A two-helix minibinder against a HalX domain-containing protein

Our target was a HalX domain-containing protein, of which this sequence may be just one domain. The site in question was largely helical, formed by two stretches of the chain and their adjoining loops.

The target sequence: MCLVTAMSTDTEPAGVVEDESFFRTLVEKLLGLSSFGDQSRQFFAISRKIATLESEKRASELEDNDTYRQLVARREELDTDLDDAVGGMDDDDLEAAFRDL

We began with an 81-residue minibinder: PPLSEEERRELRRLLFRIGMEQVPGAHQFLYRFARHRLRKIFRRARSGEELEEAVERLIRLVRRMMERIEDFYRKVERLVQ

Folding the sequences together gives this model.
Amino acid sequence: MCLVTAMSTDTEPAGVVEDESFFRTLVEKLLGLSSFGDQSRQFFAISRKIATLESEKRASELEDNDTYRQLVARREELDTDLDDAVGGMDDDDLEAAFRDL
Amino acid sequence: PPLSEEERRELRRLLFRIGMEQVPGAHQFLYRFARHRLRKIFRRARSGEELEEAVERLIRLVRRMMERIEDFYRKVERLVQ
């Protein structure tokens, strides 16, 4: 009896959660955030690898290290891509991006 | 064709797993946005008053978005229960 009363006051928002259109919209939003999240994870993973190499090797050894140079170049590419993803947005764009979370 | 109830349940579980992986990404997204906006504020402000107003607006916006990320995290946690 109390459960039924509570459900009747709370049920209207819950119906939107189960709508097929809502699920498709949510998937599209999560995929967009997933792509940014993947690039962010790559940026931090590469940054950790770079920090490890810098802690273990002298600067002269790093200059000749192809792996180090490739990691630094990839980090710069990811940093640029992440900044480009947000750089053109205004406040309304940011609010829209987070509105459906 | 419409999704069955079992298919909707499985989709909800998948979306939950994806959502929990995206919370750190949302924080990073917000950080980079705030950094870019702050740089624009410093370049464009023509007075100390204009600067202070713009920074205060940015701080309020960031706080609102942090609250949405936290609310999203709580919503995702409830789906497991």
């Amino acid at each position: 009896m109390c459960l039924v009363t509570a459900m009747s006051t709370d049920t209207e928002p819950a119906g939107v959660v189960e709508d097929e259109s809502f699920f498709r919209t949510l998937v599209e939003k999560l995929l967009g955030l997933s792509s940014f999240g993947d690039q962010s994870r790559q940026f931090f993973a590469i940054s950790r690898k770079i920090a490890t190499l810098e802690s273990e090797k002298r600067a002269s050894e790093l200059e000749d290290n192809d792996t180090y140079r490739q990691l630094v170049a990839r980090r710069e590419e990811l940093d640029t891509d992440l900044d480009d993803a947000v750089g053109g947005m205004d406040d309304d764009d940011l609010e829209a991006a987070f509105r459906d979370l | 064709p419409p999704l069955s109830e079992e298919e909707r349940r499985e989709l909800r579980r998948l979306l939950f797993r994806i959502g929990m992986e995206q919370v750190p990404g949302a924080h990073q997204f917000l950080y980079r946005f705030a950094r870019h906006r702050l740089r624009k504020i410093f370049r464009r402000a023509r007075s100390g008053e204009e600067l202070e107003e713009a920074v205060e607006r940015l701080i309020r916006l960031v706080r609102r978005m942090m609250e949405r990320i936290e609310d999203f995290y709580r919503k995702v946690e409830r789906l497991v229960q």

Every structure and binding effect here was calculated, and only experiments could confirm them. A script chose the changes, making each set on the running best. Changed residues are always the binder's, and the partners they touch are the target's.

Step 1. We started with Arg12Lys/Arg35Tyr/Arg37Glu, all in the first helix. The starting design had no reliable pose, so these arginines had no known partners. Carrying these changes, the binder was predicted to be impaired in binding. Its placement stayed uncertain, leaving no contacts to explain why, and we kept the start.

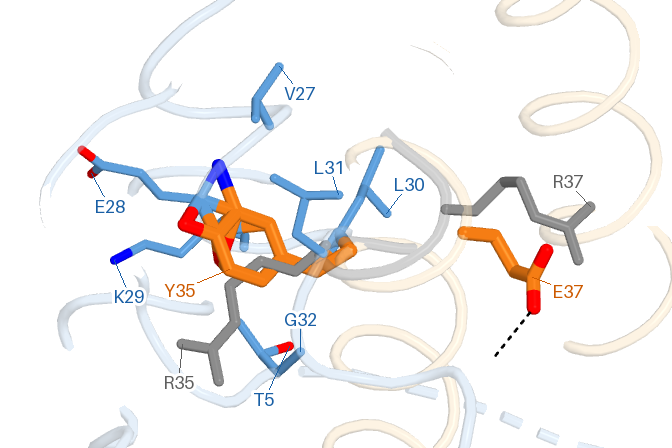
Arg35Tyr and Arg37Glu near target Val27 to Gly32, with the old binder laid onto the new pose, old side chains gray, new ones orange and target residues blue. Only one of the repeated predictions is pictured each time, with dashes for its possible hydrogen bonds; the text counts only contacts that most of the models share.

Step 2. Gln22Asn shortened a first-helix side chain whose partners were likewise unknown. The variant was computed to be roughly affinity-preserving. It still lacked a trustworthy pose, and the start remained the running best.

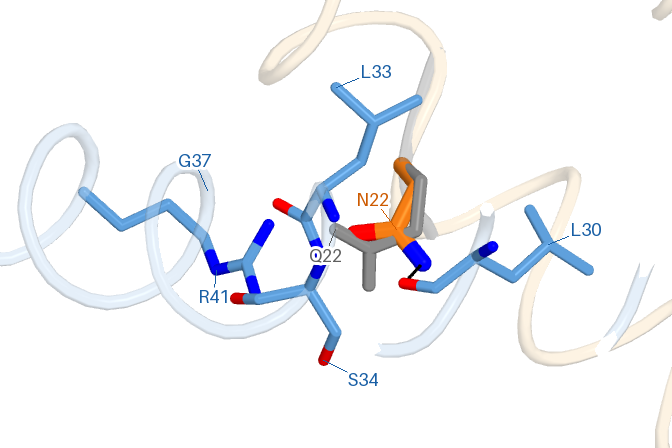
Gln22Asn near target Leu30, Leu33 and Arg41.

Step 3. Pro24Ala replaced a proline within the first helix, again with no assignable contacts. The predicted outcome for engagement of the target was a large improvement. A defined pose emerged, with Ala24 against target Phe44. Proline lacks the backbone hydrogen a helix needs, so alanine probably let this stretch form a more regular binding surface. We carried it forward.

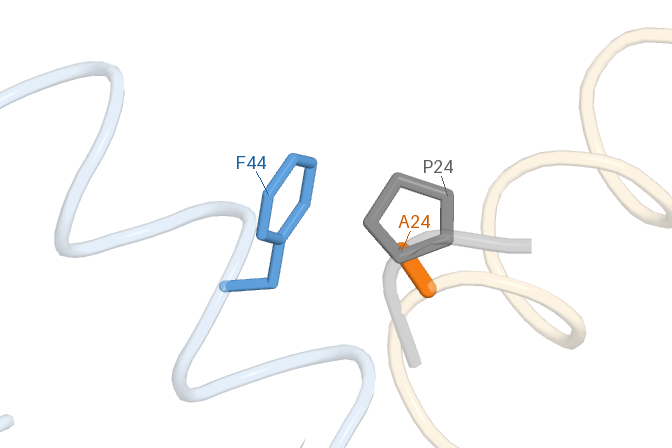
Pro24Ala beside target Phe44.

Step 4. Next came His36Met/Arg78Glu. His36 lay against target Val86 and Gly87, and Arg78, in the second helix, against Phe22. The variant's modelled binding underperformed the running best. Both replacements only grazed those partners, and the pose moved. Looser packing at either position may have been responsible, and neither change was kept.

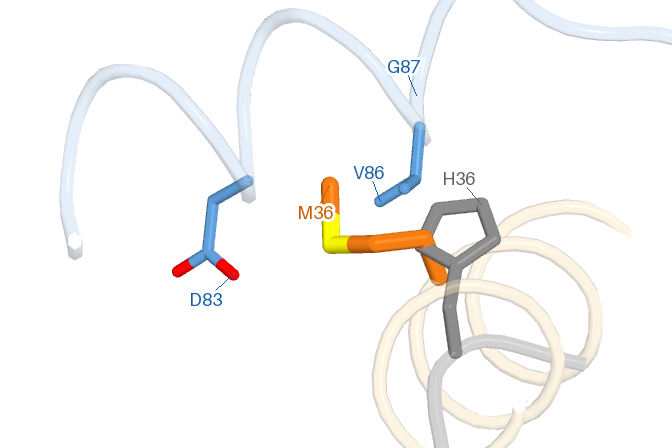
His36Met near target Asp83, Val86 and Gly87.

Step 5. In Gln28Asp/Lys75Leu, the old glutamine rested on target Phe43, while the lysine sat near the like-charged Lys29. The computed binding outlook was positive. Leu75 packed against target Phe22 and Lys29, whereas Asp28 just brushed Leu82. Trading charge repulsion for hydrophobic contact plausibly helped, although the two changes were not separated. Both went forward.

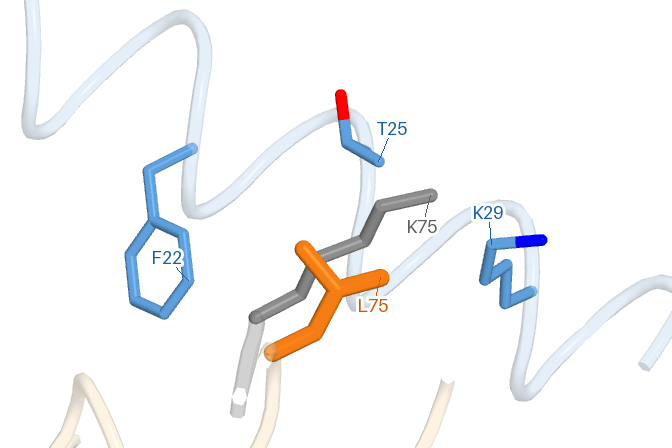
Lys75Leu with target Phe22, Thr25 and Lys29.

Step 6. Gln22His/Gly25Ala/Phe29Leu followed. Gln22 touched target Leu33 and Leu101, Gly25 skimmed Ser40 and Phe44, and Phe29 lay among Phe36, Leu82, Val86, Met89 and Leu94. The variant's affinity was estimated to be far higher than that of the running best.

His22 hydrogen-bonded to target Arg41 and the Lys29 backbone, and packed along Leu30, Gly32 and Leu33. Ala25 made only light contacts, and Leu29 met Phe36, Met89 and Phe98. Binder Asp28 also gained a hydrogen bond to target Ser40. New polar bonds, a steadier helix and a better fit could all have contributed. This became the running best.

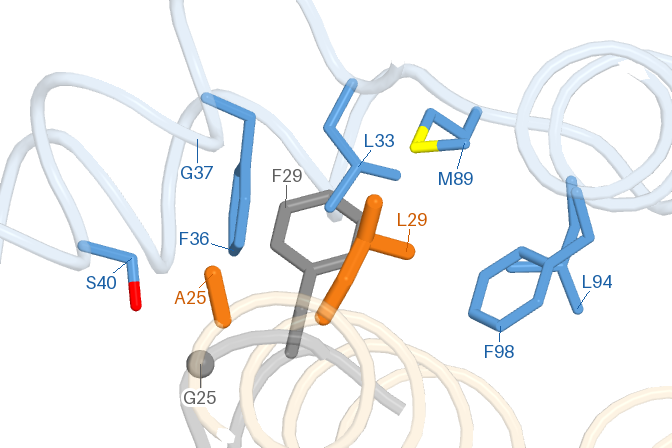
Phe29Leu and Gly25Ala among target Leu33, Phe36, Ser40, Met89 and Phe98.

Step 7. We then tried Phe33Trp/Arg64Phe. Phe33 covered target Met89, Asp90, Asp91 and Leu94, and Arg64 formed a salt bridge with Glu95. With these changes, predicted binding was severely impaired. Trp33 kept most of those contacts and hydrogen-bonded to the Met89 backbone, but Phe64 found no lasting partner. The lost salt bridge was the likelier cause, and we discarded the pair.

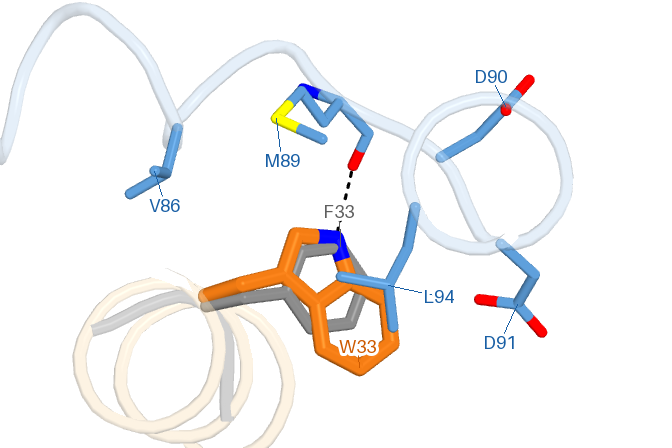
Phe33Trp against target Met89, Asp91 and Leu94.

Step 8. In Leu29Phe/Arg35His/Leu75Trp, Leu29 had been packed on target Phe36, Met89 and Phe98, Arg35 paired with Asp83, and Leu75 set against Phe22, Leu26 and Lys29. The variant was computed to be strongly affinity-lowering and was dropped. Phe29 regained its earlier neighbors but left Phe98, His35 lost the salt bridge, and Trp75 touched Phe22 and Thr25. The lost charge pair or either bulky ring might have been to blame.

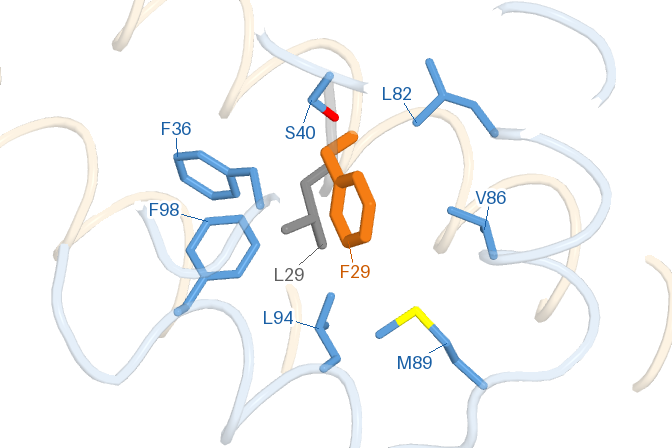
Leu29Phe among target Phe36, Leu82, Val86, Met89, Leu94 and Phe98.

Step 9. Ala24Leu/His36Ser/Glu50Asp altered the alanine on target Phe44, the histidine now hydrogen-bonded to the Gly87 backbone, and a glutamate with no stable target contact. The predicted result for engagement was a loss, so the running best stood. Leu24 still met Phe44 and Asp50 stayed unengaged, while Ser36 hardly reached Gly87. Serine may have been too short to replace histidine's bond.

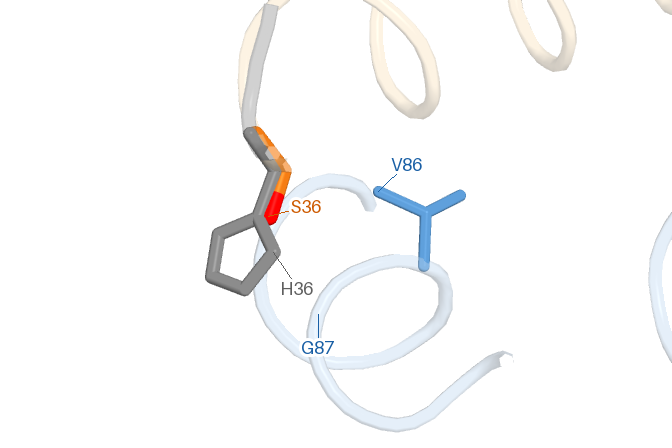
His36Ser near target Val86 and Gly87.

Step 10. Next was Asp28Trp/Arg32Lys/Met65Asp. Asp28 bonded to target Ser40 between Phe36 and Phe44. Arg32 bridged Asp79 and Asp83, bonded to the Asp79 backbone, and lay along Phe36, Leu82 and Val86. Met65 packed on Leu94, Glu95 and Phe98. The variant's modelled binding fell far short of the running best.

Trp28 packed widely but lost the Ser40 bond. Lys32 kept the salt bridges without the backbone bond, and Asp65 put a negative charge beside Glu95. Any of these could have hurt, and none was retained.

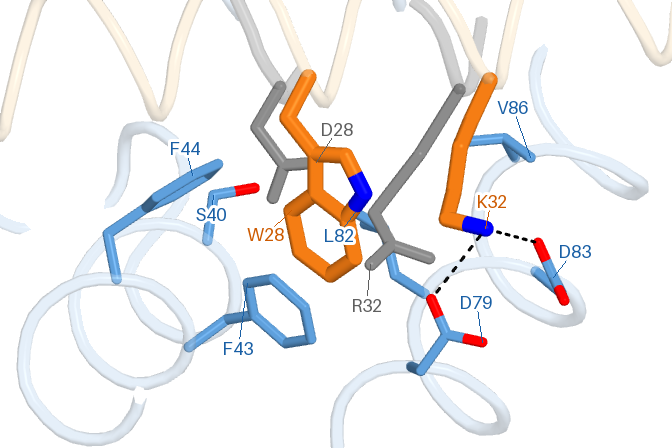
Arg32Lys and Asp28Trp with target Ser40, Phe43, Phe44, Asp79 and Asp83.

Step 11. Ile69Ala/Leu79Phe changed two second-helix residues, the isoleucine on target Phe98 and the leucine on Phe22 and Leu26. The computed outlook for binding was negative. Ala69 scarcely reached Phe98, and Phe79 kept Phe22 but lost Leu26. Both hydrophobic contacts seemed to fit less snugly, and we moved on without them.

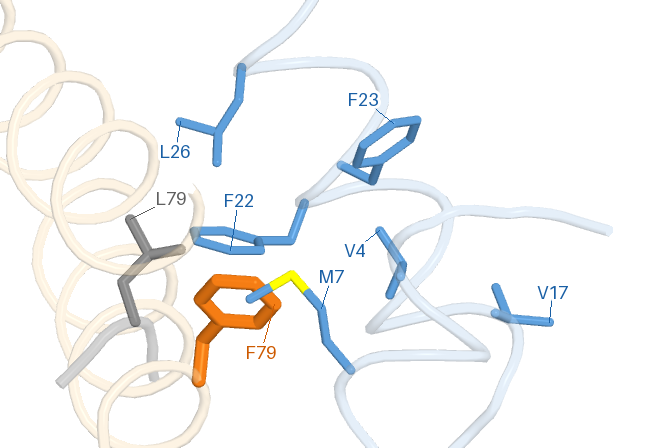
Leu79Phe near target Phe22, Phe23 and Leu26.

Step 12. Ala24Glu/Phe33Trp revisited the alanine on target Phe44 and the phenylalanine over Met89, Asp90, Asp91 and Leu94. Affinity was estimated to be close to that of the running best, which stayed in place. Glu24 added a salt bridge to target Arg48. Trp33 again bonded to the Met89 backbone, while binder Arg37 lost its own bond there. Tryptophan thus looked tolerable, pointing further toward Arg64Phe in step 7, though Glu24 could have masked a cost.

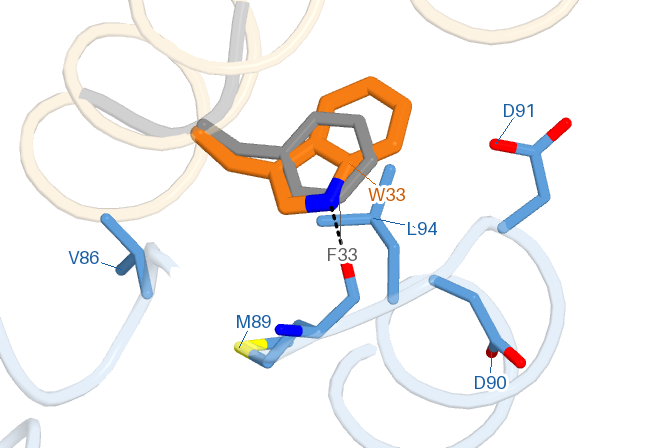
Phe33Trp with target Val86, Met89, Asp90, Asp91 and Leu94.

Step 13. In Arg12Val/Arg32Val/Met65Phe, Arg12 had only brushed target Glu18, Arg32 held Asp79 and Asp83, and Met65 lay on Leu94, Glu95 and Phe98. So changed, the binder was expected to bind far less well. Val12 made no steady contact, and Phe65 kept methionine's partners. Val32 preserved the hydrophobic packing but none of the polar bonds, perhaps the main cost. We rejected the set.

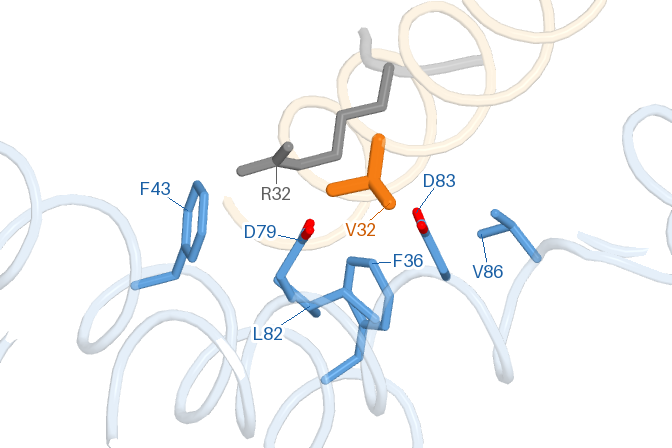
Arg32Val near target Phe36, Asp79, Leu82, Asp83 and Val86.

Step 14. Phe33Arg, on its own, replaced the ring lying over target Met89, Asp90, Asp91 and Leu94. It was predicted to be sharply affinity-lowering and was set aside. Arg33 bonded to the Met89 backbone but formed no salt bridge with the nearby aspartates, and binder Asp28 and Arg32 lost their packing on target Phe36. This patch apparently suited an aromatic ring better than a charge.

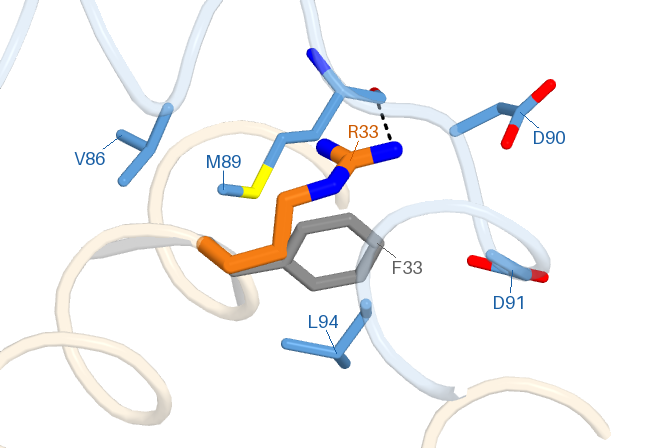
Phe33Arg beside target Val86, Met89, Asp90 and Leu94.

Step 15. Leu61Trp enlarged a second-helix residue nestled against target Asp91, Leu94 and Glu95. The computed effect on engagement was a large loss. Trp61 kept those partners and even hydrogen-bonded to Glu95, but binder Met65 lost target Leu94, and binder Glu21 lost its salt bridge to Arg48. The bulky ring probably disturbed the wider fit, so leucine stayed.

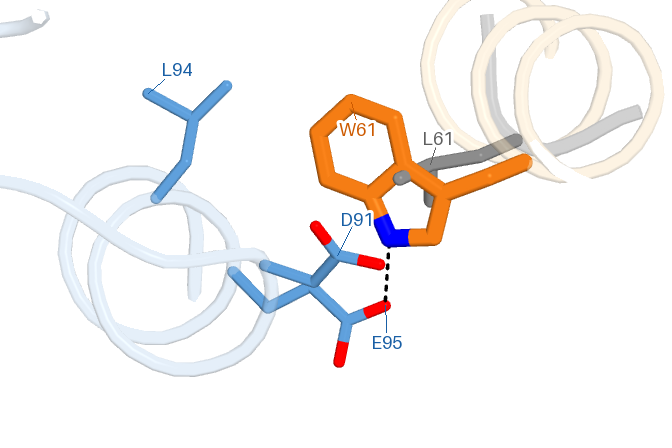
Leu61Trp against target Asp91, Leu94 and Glu95.

Step 16. Arg32His/Arg37Tyr/Arg68His replaced three arginines. Arg32 paired with target Asp79 and Asp83, Arg37 with Asp91 and the Met89 backbone, and Arg68 lay on Phe98. Predicted binding trailed the running best. The pose shifted, with His32 bonding to Ser40, Tyr37 to the Gly87 and Met89 backbones, and His68 touching Phe98 and Arg99. The new bonds seemingly did not repay the lost salt bridges, and the arginines stayed.

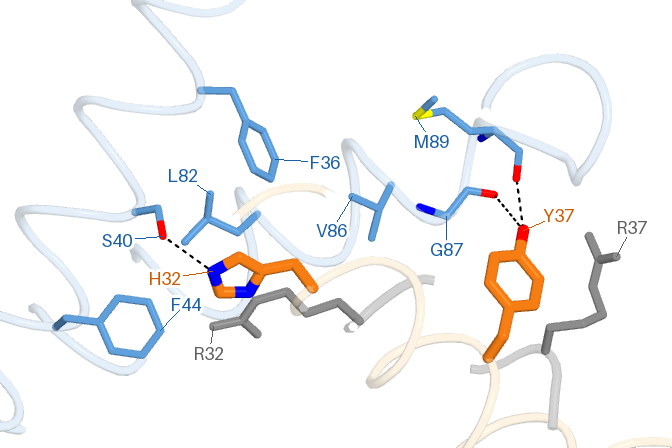
Arg32His and Arg37Tyr with target Phe36, Ser40, Gly87 and Met89.

Step 17. His22Gln reversed one change from step 6, removing the histidine that bonded to target Arg41 and the Lys29 backbone and lined Leu30, Gly32 and Leu33. The modelled binding outlook was unfavorable. Gln22 still reached Arg41 and Leu33, and touched Leu101, but lost the backbone bond and the other packing. This suggested that histidine had contributed to the earlier gain, and we kept it.

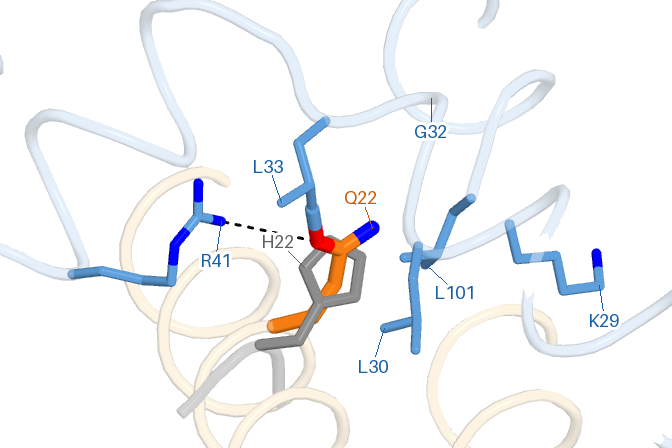
His22Gln among target Lys29, Leu30, Leu33, Arg41 and Leu101.

Step 18. Leu29Ile swapped in an isomer for the leucine touching target Phe36, Met89 and Phe98. Affinity was estimated to be lower than that of the running best, and leucine was retained. Ile29 met only Phe36. Branching closer to the backbone, it was probably the wrong shape for this hollow.

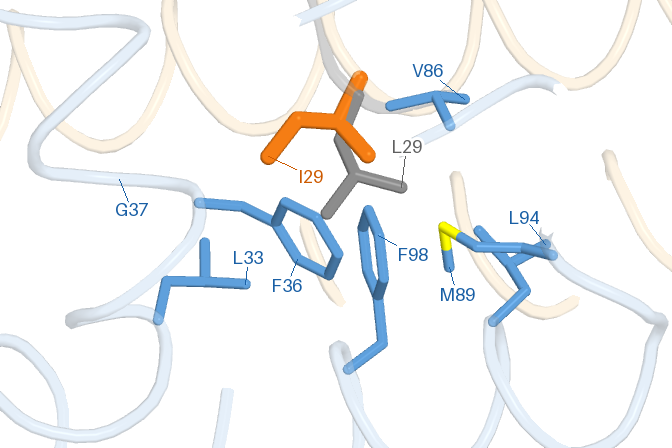
Leu29Ile near target Phe36, Met89 and Phe98.

The best design overall came from step 6 and carried Gln22His/Pro24Ala/Gly25Ala/Gln28Asp/Phe29Leu/Lys75Leu. It had a confidently modelled interface and was predicted to bind far better than the start.

The final sequence: PPLSEEERRELRRLLFRIGMEHVAAAHDLLYRFARHRLRKIFRRARSGEELEEAVERLIRLVRRMMERIEDFYRLVERLVQ

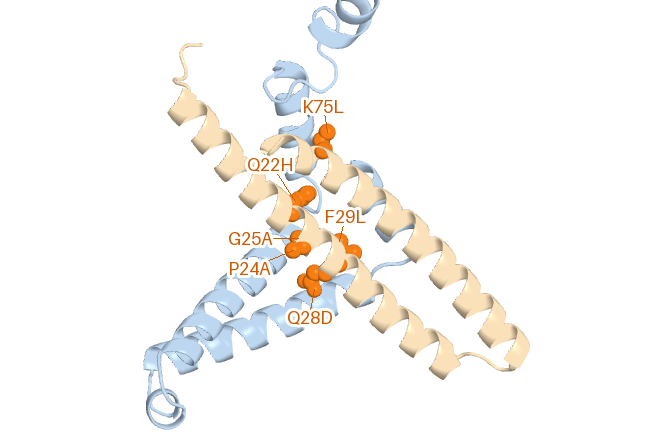
The final complex, with the target pale blue, the binder pale orange and side chains that differ from the start as orange spheres.

So what did this target want? The predictions favored a first helix without proline at binder position 24, and well-fitted hydrophobic side chains: Leu29 against target Phe36, Met89 and Phe98, an aromatic at 33 over Met89 and Leu94, and Leu61 beside Leu94. The best design also placed Met65 and Ile69 on target Phe98, and Leu75 and Leu79 on Phe22 and Leu26.

Around that core, they favored His22 bonding to target Arg41 and the Lys29 backbone. With support only from combined changes, they also favored Asp28 at target Ser40, His36 at Gly87, and arginines at binder positions 32, 35, 37 and 64 facing target Asp79, Asp83, Asp91 and Glu95. They argued against isoleucine at 29, arginine at 33 and tryptophan at 61 and, more tentatively, against giving up those salt bridges or placing like charges beside target Lys29 and Glu95.